Researcher: The target is a PRC-barrel domain-containing protein from Rhodobacterales: MTTGNHNLIAANDVSGTAVYGADNSKVGSIDRVMIDKRSGKVAYAVMTFGGVLGIGGSERPVPWNTLTYDTDLGGYKTSITEDQLKTAPQSQSGWENDRDWETRTHQTYGTQPYWI

The starting antibody Fv, numbered sequentially along each chain, is: VH: QVQLTESGPGLVAPSQSLSITCTVSGFIRHRYEDHWVRQPPGKGLEWLVVIGFGDETWYNSALKSRLSISKDNSKSQVFLKMNSLQTDDTAMYYCARVRRDHYWGQGTTLTVSS VL: DIELTQSPATLSVTPGDSVSLSCRASQSINEGVHWYQQKSHESPRLLIKYASTLLSGIPSRFSGSGSGTDFTLSINSVETEDFGMYFCQQVANQNFTFGGGTKLEIK

Predicted structure:
């Protein structure tokens, strides 16, 4: 007897998924995910915050473990605060290869780095 | 090979209404938003409206009273309506489907003239 | 409403020159700027999203920088295919306003 895992999402389908704040209002959406090549773990979501109805705004890479899927909302909830977004290190070109930037980012969001 | 094609009336008299259709062909596996943008001859771009994947809408505040957007997913079509046309509504009208990828139509010209 | 001021209005260069195009917002919009190219008789083409993220398929000679109110699109070693109009668009809030554009033309 084999029961499949029904909690999977195709990586392409993560793009455009809504992100909700603590009050269940839509605060943004996911553009793409960044996967650690060696471990296969999802390390970051590149997502928008602000804008209008979750459209536009600012794009930020955030640690994946700041997001929790909520089946009732059909999207992700985030504990990320406005203050964390304001103080997070800016993501310049090549940020995904910058371990110092990655460390500061995890410190800002209070998350354990995926490489530990 | 996603393609967007705008179709509209071409020439319309002042005070009349406009209806433009954006037809989308090709398959997209991710969520998206649809925008309308216009460009008067020889001038810059003006954003008009967006309809989100979940049908949420947001309008340019200066034009909101005259605009509406809707879509028919079964026909892969997005519709723009604009009431009370004036000669300065003469422009090229573009639809765009965006999110991860950005696809633009070739545009359709609207001329508002007697 | 957020206004975007692009400068210069026209920039005349010789192929091979490196150039910078400016977009200034009337209030802080963080990184909420997109950059578009529009060649004559063509639809706009997105080059840079969120100030600095280069879209796939866009040549690496294009780059974007800036945050807050001052944004720059840079083209290293302009090629003949790069001549045309360039627009910035704010996507931070409200009306997603475009700037007035910069025409890049051959000297």
């Amino acid at each position: 007897m084999t029961t499949g895992n029904h909690n999977l999402i195709a990586a392409n389908d993560v793009s455009g998924t809504a992100v909700y704040g603590a009050d269940n209002s839509k605060v943004g959406s996911i553009d793409r995910v960044m996967i650690d090549k060696r471990s296969g773990k999802v390390a970051y979501a590149v997502m928008t915050f602000g804008g209008v109805l979750g459209i536009g705004g600012s794009e930020r890479p955030v640690p994946w473990n700041t997001l929790t899927y909520d089946t009732d909302l059909g999207g992700y909830k985030t504990s990320i605060t406005e203050d964390q977004l304001k103080t997070a290190p800016q993501s310049q070109s090549g940020w995904e290869n910058d371990r110092d930037w990655e460390t500061r980012t995890h410190q800002t969001y209070g998350t354990q780095p995926y490489w530990i | 090979q996603v393609q967007l094609t705008e179709s509209g009336p071409g020439l319309v008299a002042p005070s009349q209404s406009l209806s433009i259709t954006c037809t989308v062909s090709g398959f997209i596996r991710h969520r998206y938003e649809d925008h309308w943008v216009r460009q008067p001859p020889g001038k810059g771009l003006e954003w008009l409206v967006v309809i989100g994947f979940g049908d949420e809408t947001w309008y340019n505040s200066a034009l909101k009273s005259r605009l509406s957007i809707s879509k028919d997913n079964s026909k892969s079509q997005v519709f723009l309506k604009m009431n009370s046309l004036q000669t300065d509504d003469t422009a090229m009208y573009y639809c765009a489907r965006v999110r991860r990828d950005h696809y633009w139509g070739q545009g359709t010209t609207l001329t508002v003239s007697s | 409403d957020i206004e975007l001021t692009q400068s210069p209005a026209t920039l005349s260069v010789t192929p091979g020159d490196s150039v910078s195009l400016s977009c200034r917002a009337s209030q802080s919009i963080n990184e909420g700027v997109h950059w578009y190219q529009q060649k004559s008789h063509e639809s706009p083409r997105l080059l840079i999203k969120y100030a600095s993220t280069l879209l796939s398929g866009i040549p690496s000679r294009f780059s974007g920088s800036g945050s807050g109110t001052d944004f720059t699109l840079s083209i290293n070693s302009v090629e003949t295919e790069d001549f045309g109009m360039y627009f910035c668009q704010q996507v931070a809030n409200q009306n997603f306003t475009f700037g007035g554009g910069t025409k890049l033309e051959i000297k």

Modeller: Every structure here, and every gain, loss or lack of change, is computed rather than measured.

Researcher: Light Glu31 forms a salt bridge with target Arg60. Would aspartate in its place change predicted binding?

Modeller: Yes, it is predicted to be stronger. Aspartate keeps the salt bridge, rests against target Ser58 and hydrogen-bonds to the backbone of target Glu59. The shorter side chain probably positions the charge better along this strand. This variant becomes the template, the design that further mutations build on.

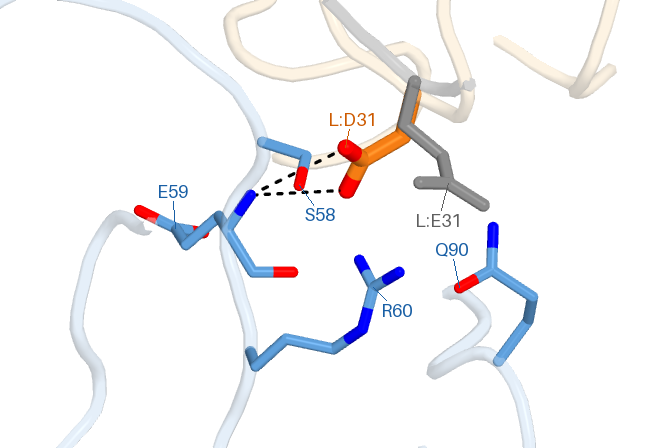
Aspartate in place of light Glu31 near target Ser58, Glu59 and Arg60, with the old side chain gray, the new orange and the target's blue. Only one of the repeated predictions is pictured each time, with dashes for its possible hydrogen bonds; only those that persist from model to model count as bonds in the text.

Researcher: Light Ala92 grazes target Gly51 and Gly57. With isoleucine in its place, would the modelled complex be more or less stable?

Modeller: Much less stable, with no reliable pose predicted. A branched side chain may not fit so near the target's backbone. Alanine stays.

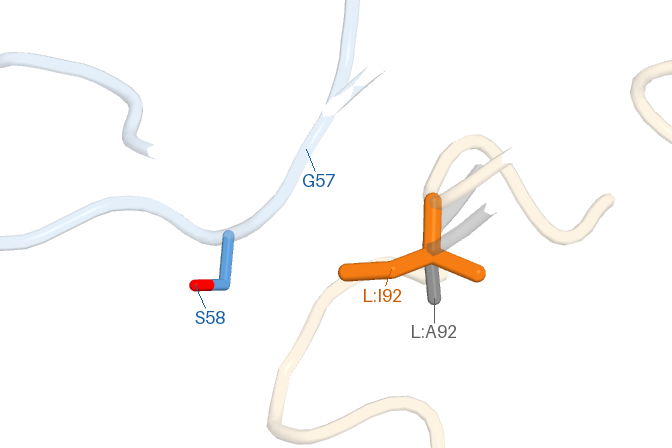
Isoleucine in place of light Ala92, near target Gly57 and Ser58.

Researcher: Heavy Gly52 just reaches target Ile55. With tyrosine in its place, is binding expected to be more or less avid?

Modeller: Far less avid, the prediction suggests, and the binder's placement is uncertain. The ring may crowd the target loop around Ile55, so glycine stays.

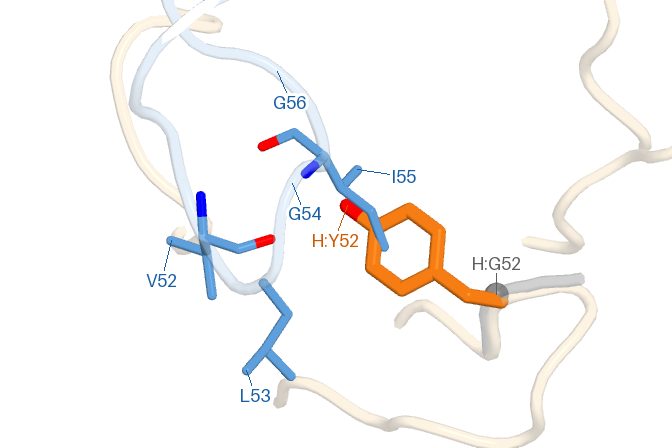
Tyrosine in place of heavy Gly52, overlaid on the template's pose near target Val52 to Gly56.

Researcher: Light Asn93 brushes target Val52. True or false: leucine in its place changes predicted binding very little.

Modeller: False; predicted binding deteriorates. Leucine finds no lasting contact, although heavy Arg29 now meets target Asn12. The mutation may add hydrophobic surface without burying it, and it is dropped.

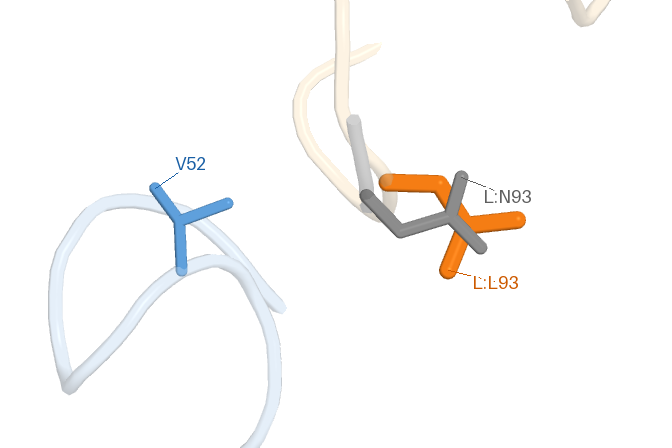
Leucine in place of light Asn93, near target Val52.

Researcher: Take asparagine in place of heavy Gly52, with aspartate, threonine and lysine in place of light Asn30, Ser52 and Ala92. In order, the originals skim target Ile55; Ser58 and Arg60; Ser91 to Ser93; and Gly51 and Gly57. Would predicted binding differ?

Modeller: Yes, it is computed to be far weaker, without a dependable pose, so the template stands. Enlarging heavy Gly52 and light Ala92 again is a plausible cause, but the four effects cannot be separated.

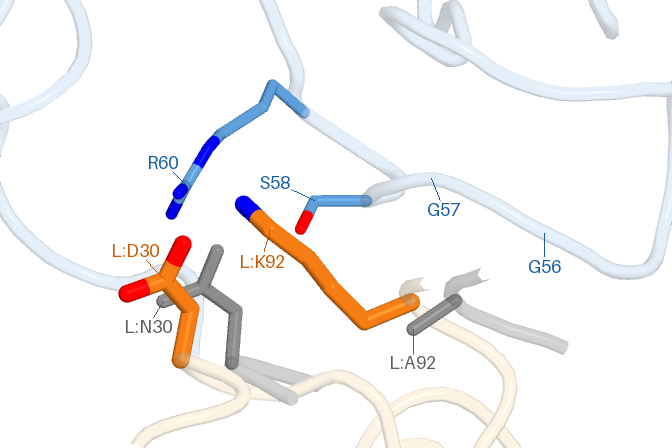
Lysine and aspartate in place of light Ala92 and Asn30, near target Gly57, Ser58 and Arg60.

Researcher: With only aspartate in place of light Asn30, which skims target Ser58 and Arg60, would the modelled complex be more or less stable?

Modeller: More stable, by prediction. Aspartate packs against and hydrogen-bonds to target Ser58 and forms a salt bridge with target Arg60, which seems to welcome a second acidic partner. Light Tyr50 and Ser52 gain hydrogen bonds to the target backbone at Gly56 and Ser91, respectively. This becomes the template.

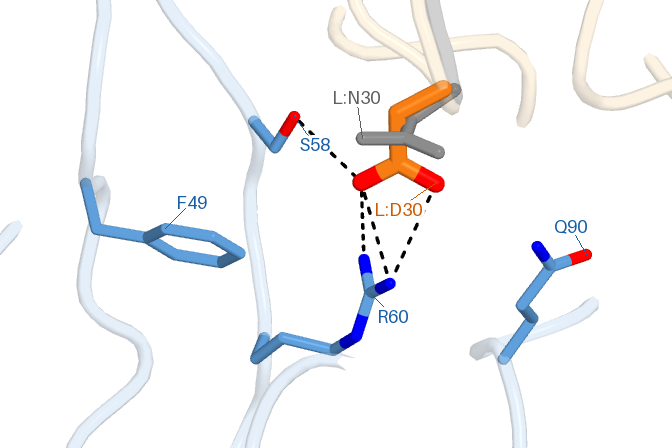
Aspartate in place of light Asn30, near target Ser58, Arg60 and Gln90.

Researcher: Consider histidine in place of heavy Arg29, which pairs with target Asp13, plus arginine, leucine and serine in place of light Thr53, Val91 and Asn93. The threonine hydrogen-bonds to target Glu59, the valine contacts target Gly56 and Gly57, and the asparagine brushes target Val52. Is predicted binding more or less avid?

Modeller: Less avid, the prediction suggests, so none is kept. Heavy His29 loses the salt bridge, while light Leu91 and Ser93 preserve the old contacts. Light Arg53 pairs with target Asp31 and Glu59 but lies against target Arg32. The lost bridge or the neighboring positive charges could contribute.

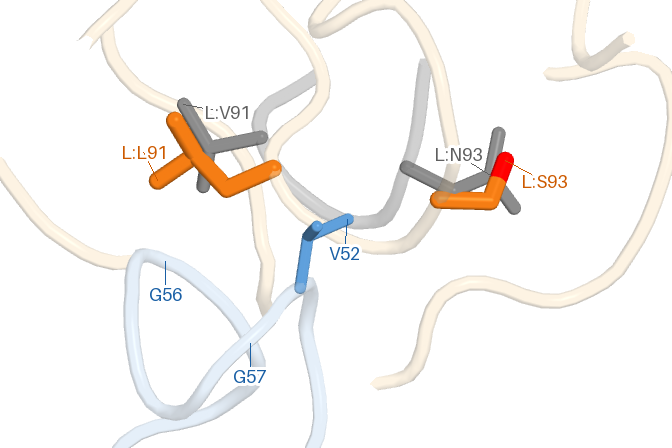
Leucine and serine in place of light Val91 and Asn93, near target Val52, Gly56 and Gly57.

Researcher: Now asparagine and tyrosine go in place of heavy Glu33 and Arg100, and threonine and leucine in place of light Ser52 and Phe96. In order, the originals contact target Ile55; Asn12; Ser91 and Gln92; and Val52 and Ile55. True or false: predicted binding changes very little.

Modeller: False; predicted binding deteriorates sharply, and no trustworthy pose emerges. Removing the phenylalanine ring from the target's hydrophobic loop may matter, though no mutation is isolated. The template stands.

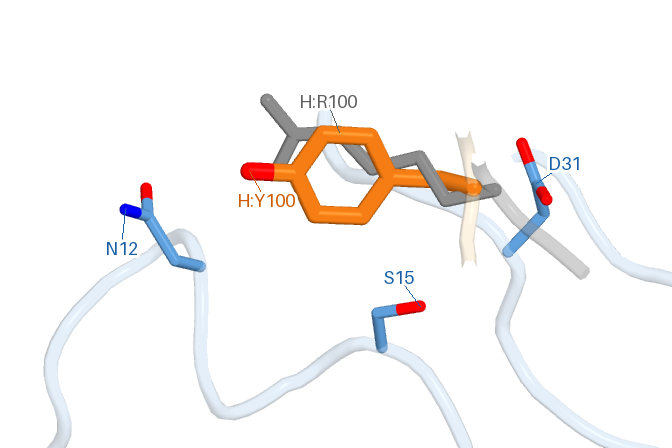
Tyrosine in place of heavy Arg100, near target Asn12, Ser15 and Asp31.

Researcher: Heavy Arg100 hydrogen-bonds to target Asn12. Would tyrosine in its place, alone, leave predicted binding any different?

Modeller: Yes, the computed binding is weaker. Tyrosine lies against target Asp31 and Arg32 but loses that hydrogen bond, and light Ser52 lets go of target Ser91 and Gln92. The new packing apparently cannot compensate, so arginine stays.

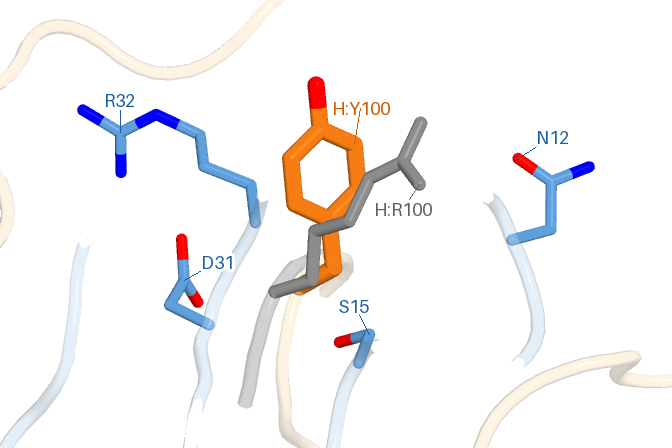
Tyrosine in place of heavy Arg100, near target Asn12, Asp31 and Arg32.

Researcher: Suppose phenylalanine goes in place of heavy Arg29, the partner of target Asp13, and leucine, histidine and tyrosine in place of light Asp31, Tyr50 and Val91, which together cover target Thr48 and Gly56 to Arg60. Would the modelled complex be more or less stable?

Modeller: Far less stable, with no convincing pose predicted. Removing two salt-bridging residues while reshaping the packing against the target's glycines is probably too disruptive. None is kept.

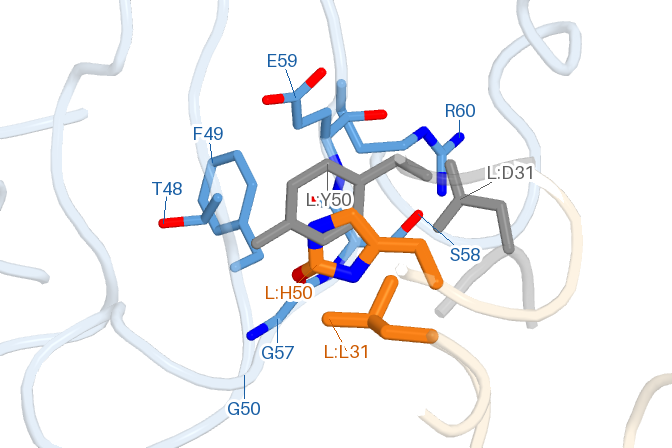
Histidine and leucine in place of light Tyr50 and Asp31, near target Thr48 and Gly57 to Arg60.

Researcher: What about valine in place of heavy Arg100, with arginine, isoleucine and tryptophan in place of light Asp31, Thr53 and Asn93? In order, the originals meet target Asn12; Ser58 to Arg60; Glu59; and, faintly, Val52. Is predicted binding more or less avid?

Modeller: Much less avid, it seems from the prediction, and the pose is unresolved. Reversing the charge beside target Arg60 is one suspect, and the valine and isoleucine side chains cannot hydrogen-bond. The template stands.

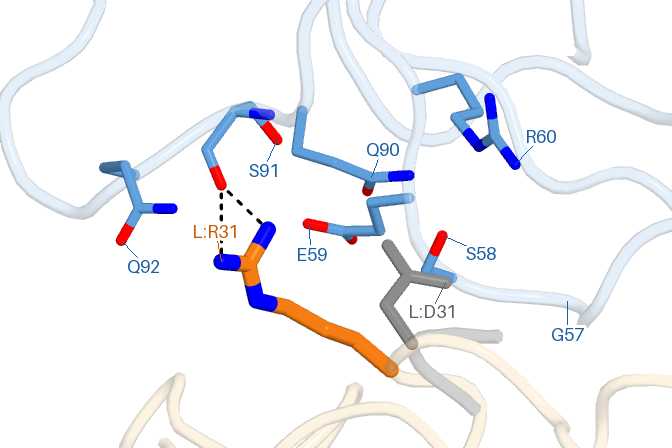
Arginine in place of light Asp31, near target Ser58, Glu59 and Arg60.

Researcher: Light Thr53 hydrogen-bonds to target Glu59. True or false: arginine in its place, alone, changes predicted binding very little.

Modeller: False; predicted binding deteriorates. Arginine forms salt bridges with target Asp31 and Glu59 but presses against the like-charged target Arg32. Meanwhile, light Lys49 loses its bridge to target Asp31, and heavy Arg29 its bridge to target Asp13. The new pairings seem to come at the expense of existing ones, so threonine stays.

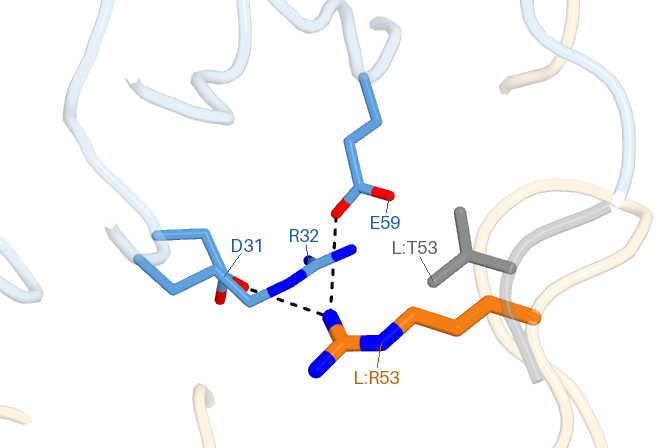
Arginine in place of light Thr53, near target Asp31, Arg32 and Glu59.

Researcher: Take tyrosine and serine in place of heavy Arg29 and Arg31, which contact target Asp13 and Gly16. Add isoleucine in place of light Val91, against target Gly56 and Gly57, and proline in place of light Ala92, grazing target Gly51 and Gly57. Would predicted binding differ?

Modeller: Yes, it is predicted to be much weaker, with no reliable placement. Proline might disturb the adjacent backbone hydrogen bond to target Gly57, though any of the four could contribute. All are dropped.

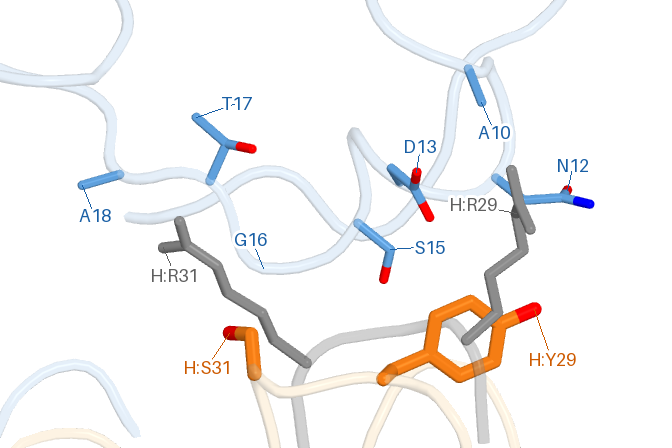
Serine and tyrosine in place of heavy Arg31 and Arg29, overlaid on the template's pose near target Asp13, Gly16 and Thr17.

Researcher: Heavy Arg99 rests on target Gly16 and hydrogen-bonds to target Ser29. With serine in its place, would the modelled complex be more or less stable?

Modeller: Much less stable, and the predicted pose is uncertain. Serine may be too small to fill the space that arginine occupies. Arginine stays.

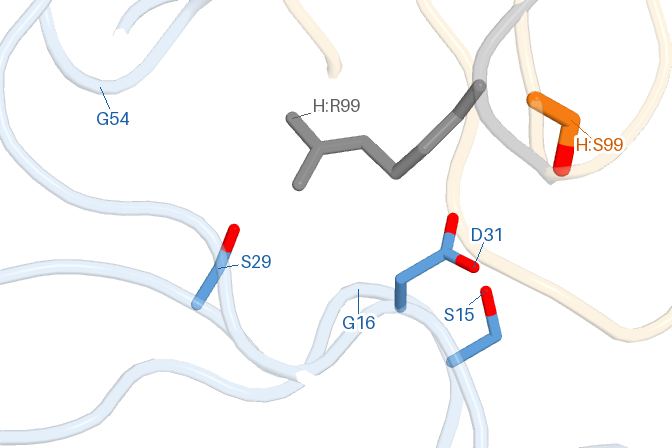
Serine in place of heavy Arg99, overlaid on the template's pose near target Gly16 and Ser29.

Researcher: Consider tyrosine, glycine and lysine in place of heavy Arg29, Trp58 and Arg100, plus asparagine in place of light Ser52. In order, the originals contact target Asp13; Val52 and Leu53; Asn12; and Ser91 and Gln92. Is predicted binding more or less avid?

Modeller: Far less avid, by prediction, with no credible pose. Losing tryptophan plausibly uncovers the target's hydrophobic loop, but its share of the effect is unknown. The template stands.

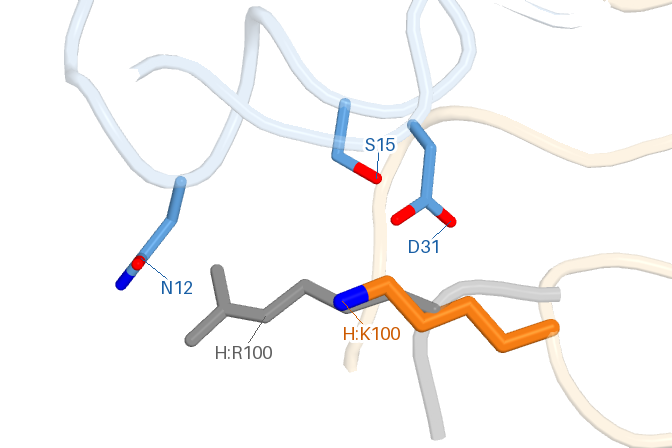
Lysine in place of heavy Arg100, near target Asn12, Ser15 and Asp31.

Researcher: Now tyrosine goes in place of heavy Arg99, and arginine, methionine and glycine in place of light Ser52, Val91 and Asn93. In order, the originals meet target Gly16 and Ser29; Ser91 and Gln92; Gly56 and Gly57; and, faintly, Val52. True or false: predicted binding changes very little.

Modeller: True, predicted binding is about the same, and the template is retained. The light mutations largely preserve the old contacts, while heavy Tyr99 has no persistent target contact. Arginine is therefore dispensable there in this combination. Tyrosine may supply bulk that serine lacks, or the other mutations may offset a loss.

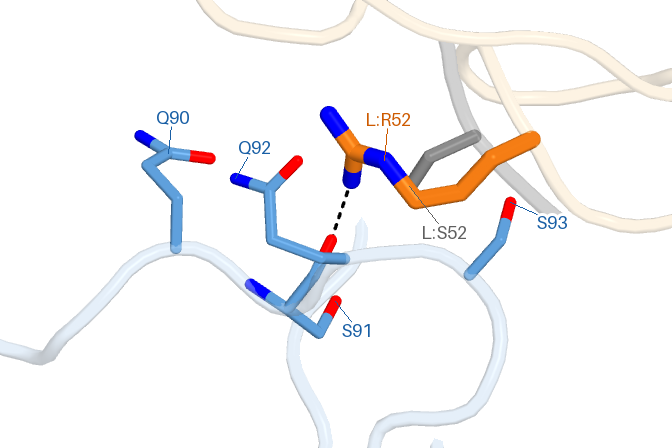
Arginine in place of light Ser52, near target Gln90 to Ser93.

Researcher: Take histidine, asparagine and glutamate in place of heavy Arg29, Glu33 and Gly54, with leucine in place of light Val33. Heavy Arg29 pairs with target Asp13, heavy Glu33 rests on target Ile55, and the other two lack consistent target contacts. Would predicted binding differ?

Modeller: Yes, it is predicted to be stronger, and all four enter the template. Heavy His29 only grazes target Asn12 and Asp13, heavy Asn33 still meets target Ile55, heavy Glu54 brushes target Tyr20, and light Leu33 makes no lasting target contact. Heavy Arg99 trades its hydrogen bond to target Ser29 for bonds to the side chain and backbone of target Asn12, and heavy Arg100 gains packing against target Asp31. The mutated residues' contacts do not explain the gain; this rearrangement might.

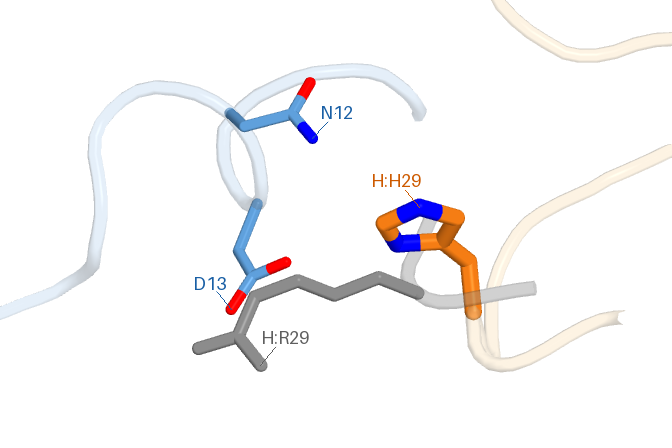
Histidine in place of heavy Arg29 near target Asn12 and Asp13, with the earlier binder overlaid on the variant's pose.

Researcher: Which design comes out best overall?

Modeller: That one, with light Asp30, Asp31 and Leu33 and heavy His29, Asn33 and Glu54. It is predicted to bind far better than the start, with moderate confidence in its interface. Its sequence is: VH: QVQLTESGPGLVAPSQSLSITCTVSGFIHHRYNDHWVRQPPGKGLEWLVVIGFEDETWYNSALKSRLSISKDNSKSQVFLKMNSLQTDDTAMYYCARVRRDHYWGQGTTLTVSS VL: DIELTQSPATLSVTPGDSVSLSCRASQSIDDGLHWYQQKSHESPRLLIKYASTLLSGIPSRFSGSGSGTDFTLSINSVETEDFGMYFCQQVANQNFTFGGGTKLEIK

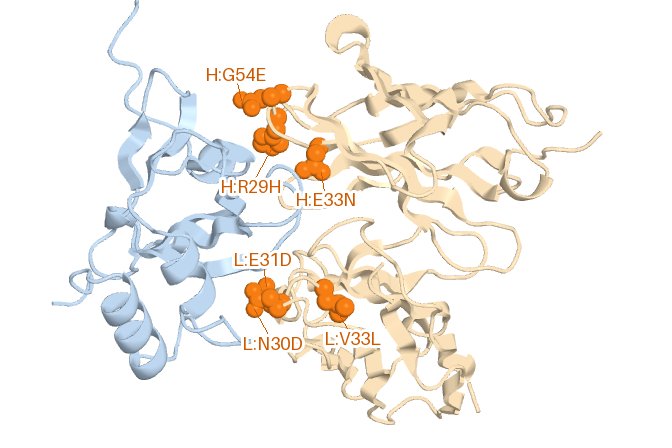
The whole final complex, with the target pale blue, the binder pale orange and side chains that differ from the start as orange spheres.

Researcher: What does this target want from a binder?

Modeller: The predictions most clearly favor short acidic side chains at light positions 30 and 31, facing target Ser58 and Arg60. Nearby, the ring of light Tyr50 covers target Gly56 to Glu59, and light position 91 bonds backbone to backbone with target Gly57, as valine, leucine or methionine.

The favored design meets the hydrophobic loop of target Val52, Leu53 and Ile55 with heavy Val50, heavy Trp58 and light Phe96, though no variant isolates their contributions. Heavy Arg99 and Arg100 provide long hydrogen-bond donors for target Asn12, heavy Glu56 pairs with target Lys26, and light Lys49 with target Asp31.

The predictions favor keeping heavy Gly52 and light Ala92 small. They disfavor serine at heavy 99, tyrosine at heavy 100, leucine at light 93, and arginine at light 53, where new salt bridges come with a positive neighbor and the loss of existing pairs.